# Side-chain replacements in a minibinder for a Leptospira enzyme

The target is a metal-sulfur cluster biosynthetic enzyme from Leptospira.

Target sequence: MDLFNPKERQIYEELKHVIEPKIKMSVIDLGLVYNIKVEKYSAKIEITLPSLASPFGEYLQEEIRNRILLISGIKIVQTQVVWFPRWNFDLMAGENSKNKLGIYY

Starting binder sequence: SLEEEYKKQLQNLKWYHRRIKKNGGNGISLIKALKIAERLLKKVSKDKGNEEIKKKVIARLKVYLKFFEKKKKELEEEEQ

Structure prediction before any mutation:
């Protein structure tokens, strides 16, 4: 069963295409997306970054905003980088991401 | 230490528990909370360390899992 409402599901599917540039895996596969919430025509996306030193926060927020604004019925997109709870690769990444990262490292 | 790592991950689950309880939960928060709790339970179960600590961590994890799984069923029933 789908735990998302239809618009949040559509956002989730779009976010699978937003790639974290260093790791070259999607923000969904890495478990970096902490929240997706849609109210009427507004979407709020909370993400984290793999480390405090990551230089890609603004890039990822902009990429997310640009993609989600193309979804019919969405007029406002707010993105936010959050640091709590602390991201943990072993517990939060998808099974595919863990396998791919192991190959590259 | 493993004890400190378990404490940190239990704090993460406490954060999800409070957020879902207060706001009713949504799909991605609940999915993440379940994944974290299930993976941590597997990790602790395979740990060959102190049995007293393992028992305490497992007991806490089972309480969180029960709550998150109940919320998942509630959301699935609402959608049906």
């Amino acid at each position: 069963m789908d735990l998302f409402n239809p618009k949040e599901r559509q956002i989730y599917e779009e976010l699978k295409h937003v790639i974290e540039p260093k790791i070259k895996m999607s923000v969904i596969d890495l478990g970096l997306v902490y929240n997706i919430k849609v109210e009427k025509y507004s979407a709020k996306i909370e993400i984290t970054l793999p480390s405090l030193a990551s230089p890609f926060g603004e890039y990822l927020q902009e990429e997310i905003r640009n993609r989600i604004l193309l979804i019919s019925g969405i007029k406002i997109v707010q993105t936010q980088v959050v640091w709590f709870p602390r991201w943990n690769f072993d517990l939060m990444a998808g099974e595919n991401s863990k396998n791919k990262l192991g190959i590259y490292y | 230490s493993l004890e400190e790592e378990y404490k940190k991950q239990l704090q993460n689950l406490k954060w999800y528990h409070r957020r879902i309880k207060k706001n009713g939960g949504n799909g991605i928060s609940l999915i993440k909370a379940l994944k974290i709790a299930e993976r941590l339970l597997k990790k602790v179960s395979k740990d060959k360390g102190n049995e007293e600590i393992k028992k305490k961590v497992i007991a806490r994890l089972k309480v969180y899992l029960k709550f998150f799984e109940k919320k998942k069923k509630e959301l699935e029933e609402e959608e049906q």

Every structure and effect described here comes from computational prediction, not measurement.

## Design 1: G27A

Binder Gly27, in helix 2, has no assignable contacts because the starting binder cannot be placed reliably on the target. With alanine, predicted binding is improved, and this becomes the current lead. Ala27 rests against target Leu3 and Phe4. Its methyl group probably adds hydrophobic contact while steadying the helix.

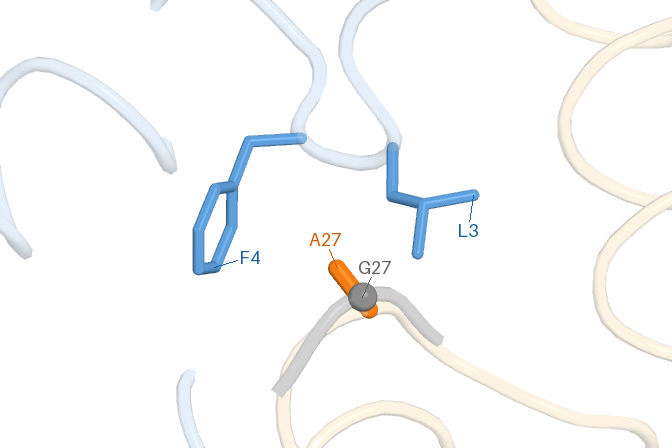
G27A beside target Leu3 and Phe4, with the old side chain in gray, the new one in orange and target residues in blue. In every panel, a dashed line is a polar contact in that particular model; the discussion ignores those that don't recur across predictions.

## Design 2: R19Y

Arg19, in binder helix 1, forms a salt bridge with target Glu46. Tyrosine is predicted to weaken binding. The complex loses its well-defined arrangement, so the missing charge pair is only a possible cause.

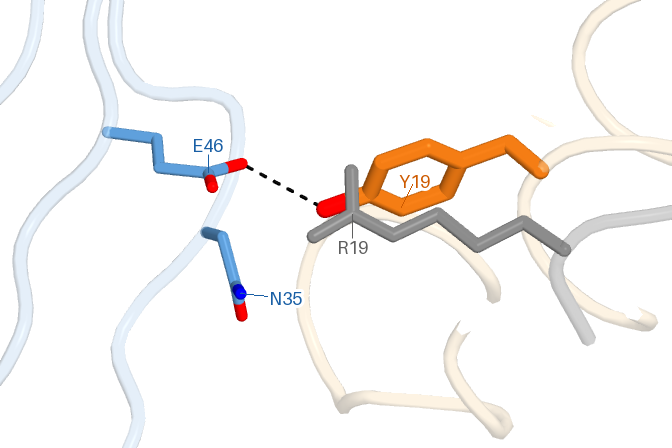
R19Y with target Asn35 and Glu46.

## Design 3: R39Q

Arg39, in binder helix 2, hydrogen-bonds to the target backbone at Asp90, Leu91 and Ala93. It also lies against target Leu91 and pairs with Glu95, close to the like charge of Lys98. The modelled interaction gets weaker with glutamine. Gln39 keeps only the Leu91 packing, although binder Lys35 gains a hydrogen bond to the target Ala93 backbone. A shorter, neutral side chain apparently cannot sustain arginine's polar network.

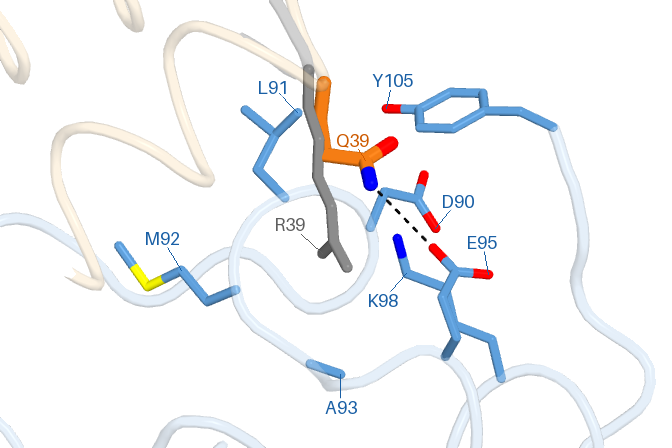
R39Q with target Asp90, Leu91, Ala93, Glu95 and Lys98.

## Design 4: E79N

Glu79, in binder helix 3, leans on target Asn5. Predicted affinity is higher with asparagine, which joins G27A in the current lead. Asn79 hydrogen-bonds to the backbone of target Asp2 and Leu3. Unlike a carboxylate, its amide can donate hydrogen bonds, which may outweigh the loss of binder Asn12's bond to the target Arg86 backbone.

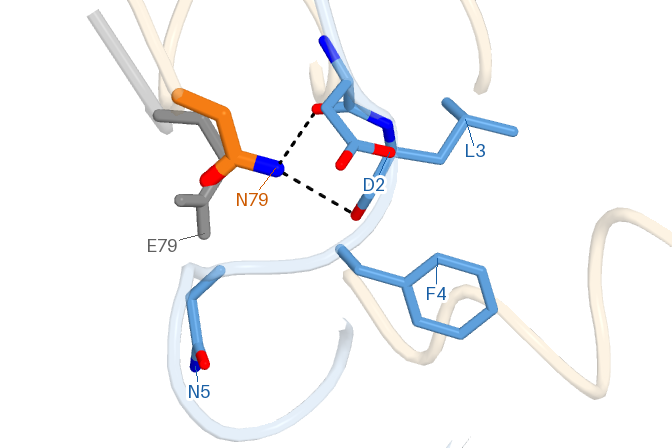
E79N with target Asp2, Leu3, Phe4 and Asn5.

## Design 5: W15M

Trp15, in binder helix 1, lies against target Phe84 and Pro85. Methionine is expected to hurt, so tryptophan stays. Met15 touches the same residues, but a flexible chain probably covers their rings less well than a broad, rigid indole.

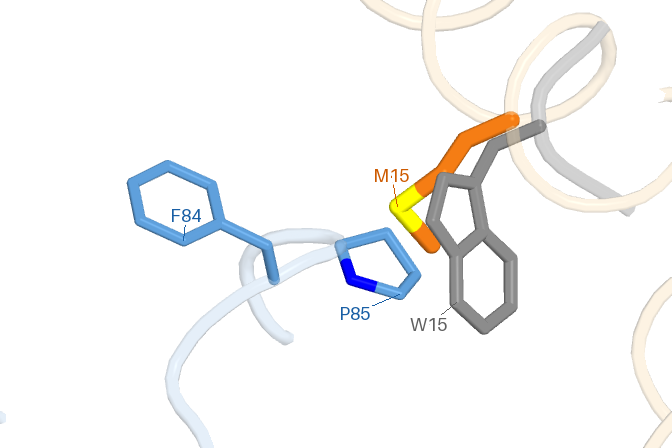
W15M with target Phe84 and Pro85.

## Design 6: Q9M

Gln9, in binder helix 1, contacts target Leu91. With methionine the modelled interaction gets stronger, and the replacement is carried forward. Met9 has no consistent partner on the target, so the contacts do not explain the gain.

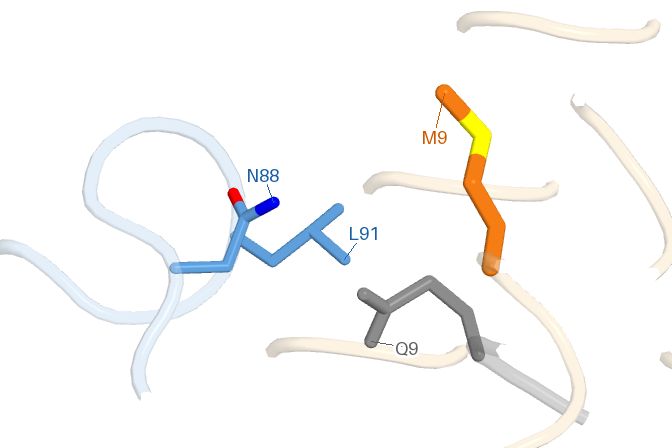
Q9M with target Asn88 and Leu91.

## Design 7: R19Y

This replacement is now applied to the current lead, where binder Arg19 only grazes target Glu46. Predicted binding is reduced, and arginine stays. Tyr19 makes marginal contact with target Asn35. Since there is no firm salt bridge to lose here, that bond alone cannot explain both tyrosine results.

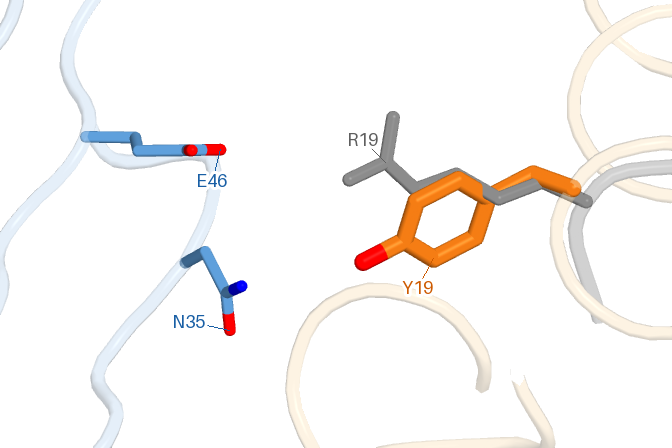
R19Y with target Asn35 and Glu46.

## Design 8: I36L

Ile36, in binder helix 2, sits against target Leu91 and Met92. Predicted affinity is much lower with leucine. Leu36 retains only Leu91, and binder Arg39 loses its bond to the target Asp90 backbone, while binder Asn12 regains its bond to target Arg86. The isomers are similarly hydrophobic, which suggests that side-chain shape matters here.

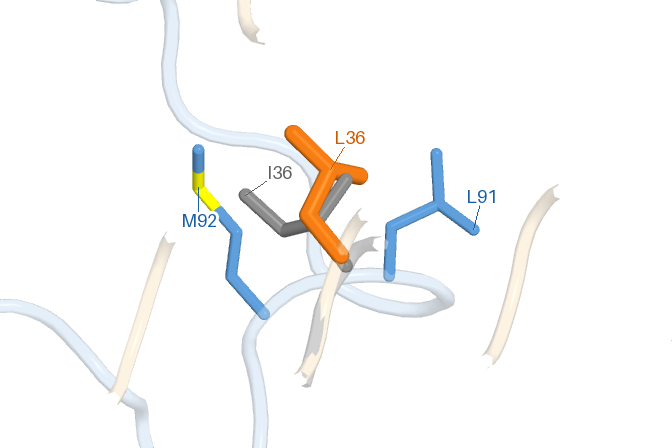
I36L with target Leu91 and Met92.

## Design 9: I28M

Ile28, in binder helix 2, nestles among target Phe4, Tyr12, Tyr34, Asn35 and Ile36. Predicted binding is essentially unchanged with methionine, and the current lead keeps isoleucine. Met28 holds target Phe4, Tyr12 and Asn35. Binder Asn12 gains a bond to the target Arg86 backbone, while binder Asn79 loses its bond to target Asp2. This patch seems to tolerate another hydrophobic shape.

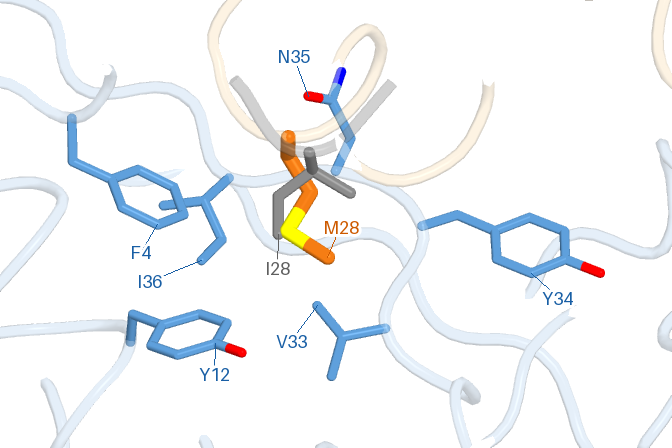
I28M with target Phe4, Tyr12 and Val33 through Ile36.

## Design 10: N26K + K72D

Asn26, in a binder loop, hydrogen-bonds to target Asn35, and Lys72, in binder helix 3, rests on target Leu3. Together the replacements are predicted to weaken binding greatly. No reliable complex emerges. Lysine may forfeit the hydrogen bond, or short, charged aspartate may suit Leu3 poorly, but the effects cannot be separated.

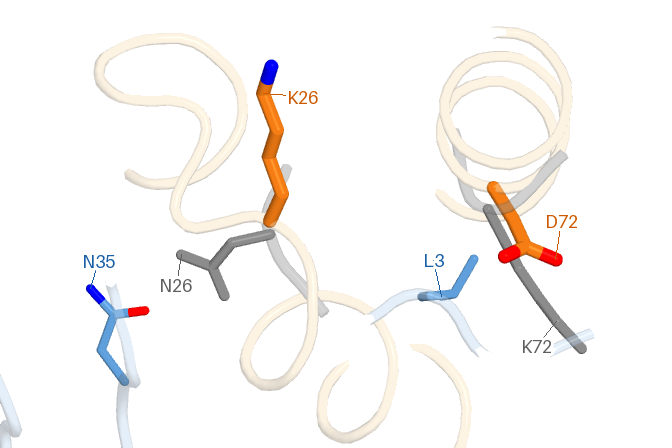
N26K + K72D with target Leu3 and Asn35.

## Design 11: R39A

Binder Arg39 bonds to the target backbone at Asp90, Leu91 and Ala93 and pairs with Glu95. On trimming it to alanine, the modelled interaction gets weaker. Ala39 scarcely reaches target Leu91, and the lost polar bonds are the likely cost.

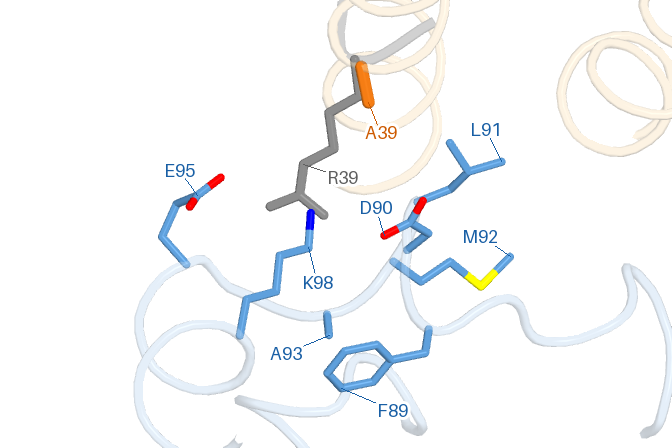
R39A with target Asp90, Leu91, Ala93 and Glu95.

## Design 12: N79Y

Binder Asn79 hydrogen-bonds to the backbone of target Asp2 and Leu3. With tyrosine, predicted affinity is lower. Tyr79 lies across target Leu3, Phe4 and Asn5, and binder Arg19 gains a salt bridge to target Glu46. These contacts apparently do not repay the lost backbone bonds.

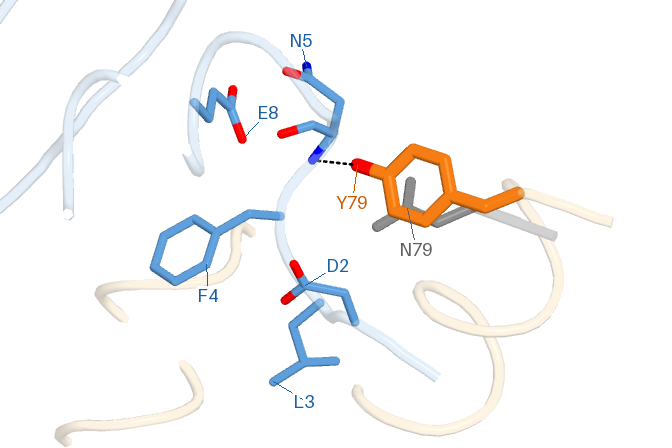
N79Y with target Asp2, Leu3, Phe4 and Asn5.

## Design 13: I31K

Ile31, in binder helix 2, touches target Leu3 and Phe4. Lysine here is expected to hurt. Lys31 reaches the same residues, but probably pays for bringing a charge to a nonpolar surface.

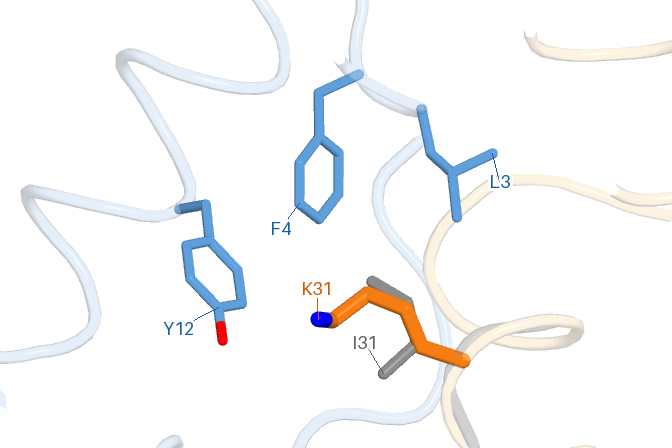
I31K with target Leu3, Phe4 and Tyr12.

## Design 14: I36H

Binder Ile36 contacts target Leu91 and Met92. Predicted binding is reduced with histidine. His36 keeps only Leu91, while binder Arg19 pairs with target Glu46 and binder Asn79 reaches target Asn5. Like leucine, the flat, more polar ring probably fits less snugly than isoleucine.

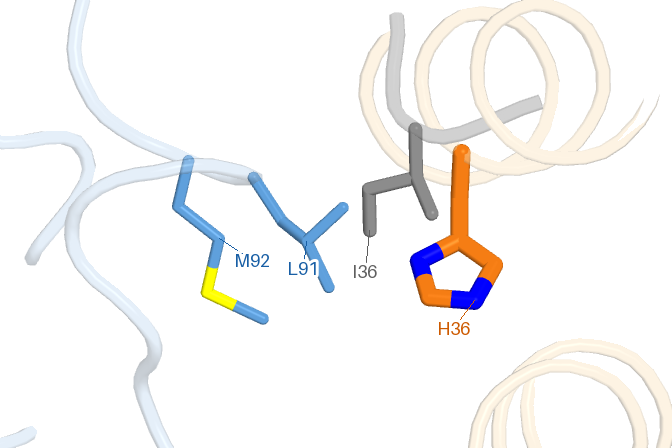
I36H with target Leu91 and Met92.

## Design 15: R39W

Binder Arg39 engages target Glu95 and the backbone of Asp90, Leu91 and Ala93. Tryptophan is predicted to weaken binding. Trp39 only packs against Leu91, and binder Ile36 loses target Met92. New contacts from binder Arg19, Lys35 and Asn79 to target Glu46, Leu91 and Asn5, respectively, do not compensate. As with glutamine and alanine, the missing charge and hydrogen bonds seem decisive.

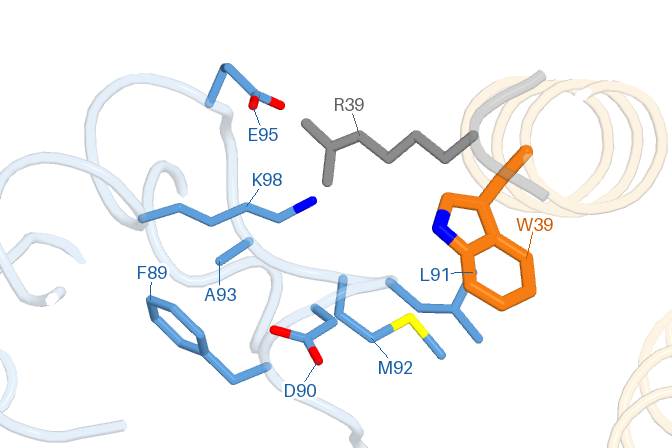
R39W with target Asp90 through Ala93 and Glu95.

## Design 16: A27L

Binder Ala27 sits against target Leu3 and Phe4. With leucine, the modelled interaction gets much weaker. The binder can no longer be placed with confidence. Given that alanine also outperforms glycine, there is probably room for a methyl group and little more.

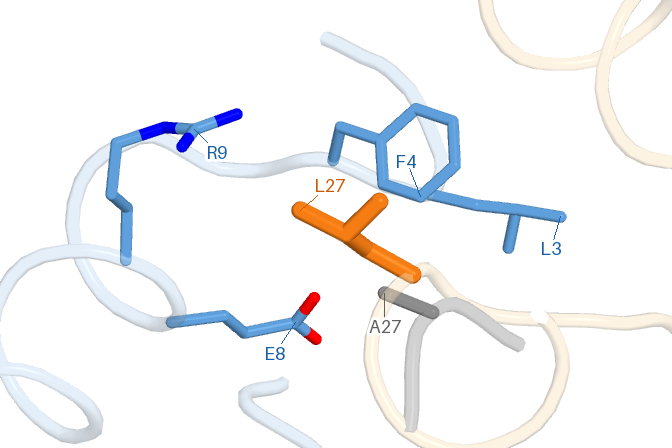
A27L with target Leu3, Phe4, Glu8 and Arg9.

## Design 17: M9Y + K35R

Binder Met9 lacks a consistent target contact, while Lys35, in binder helix 2, leans on target Met92. Predicted binding is improved, and both replacements are kept. Tyr9 meets target Leu91, and Arg35 adds a backbone hydrogen bond to its Met92 contact.

Nearby, binder Lys8 gains contact with target Leu91, and binder Asn12 moves from target Pro85 to Leu91. Binder Ile36 loses target Met92, and binder Arg39 shifts its packing from target Leu91 to Lys98. Better coverage of Leu91 or the new bond could explain the gain, but neither replacement is tested alone.

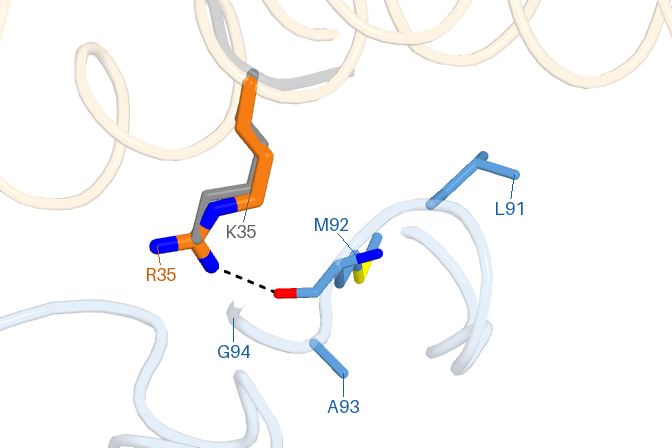
K35R with target Leu91, Met92, Ala93 and Gly94.

## The final design

Design 17 is the best overall, carrying Q9Y + G27A + K35R + E79N relative to the start. Its predicted binding is greatly improved, and its interface is modelled with confidence.

Final binder sequence: SLEEEYKKYLQNLKWYHRRIKKNGGNAISLIKALRIAERLLKKVSKDKGNEEIKKKVIARLKVYLKFFEKKKKELEEENQ

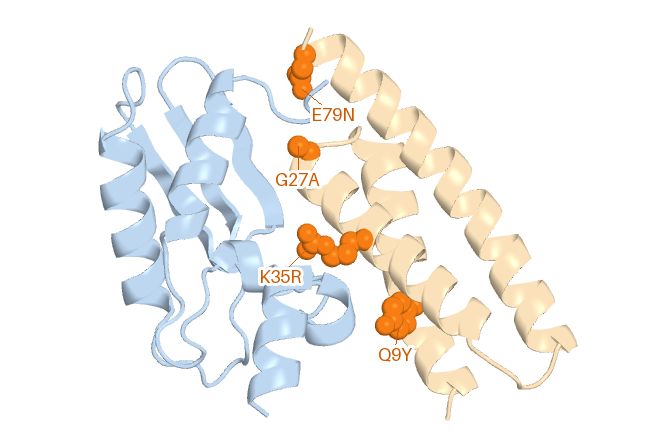
The whole final complex, with the target in pale blue, the binder in pale orange and side chains that differ from the start as orange spheres.

## What this target wants from a binder

Around target Leu3 and Phe4, the predictions favor nonpolar binder side chains: a small alanine at 27, isoleucine at 31, and isoleucine or methionine at 28, which also reaches target Tyr12 and Asn35. Asparagine at binder position 79 suits the nearby target backbone.

Along target Asp90 to Glu95, they favor binder Arg39 for its backbone bonds and salt bridge, Ile36 apparently for its shape, and Tyr9 with Arg35 as a pair. Binder Trp15 covers target Phe84 and Pro85 and is preferred to methionine.

In the binder, the predictions argue against glycine or leucine at 27, lysine at 31, leucine or histidine at 36, tyrosine at 19 or 79, and N26K + K72D together. They also argue against giving up Arg39, where small, polar and aromatic substitutes all lower predicted affinity.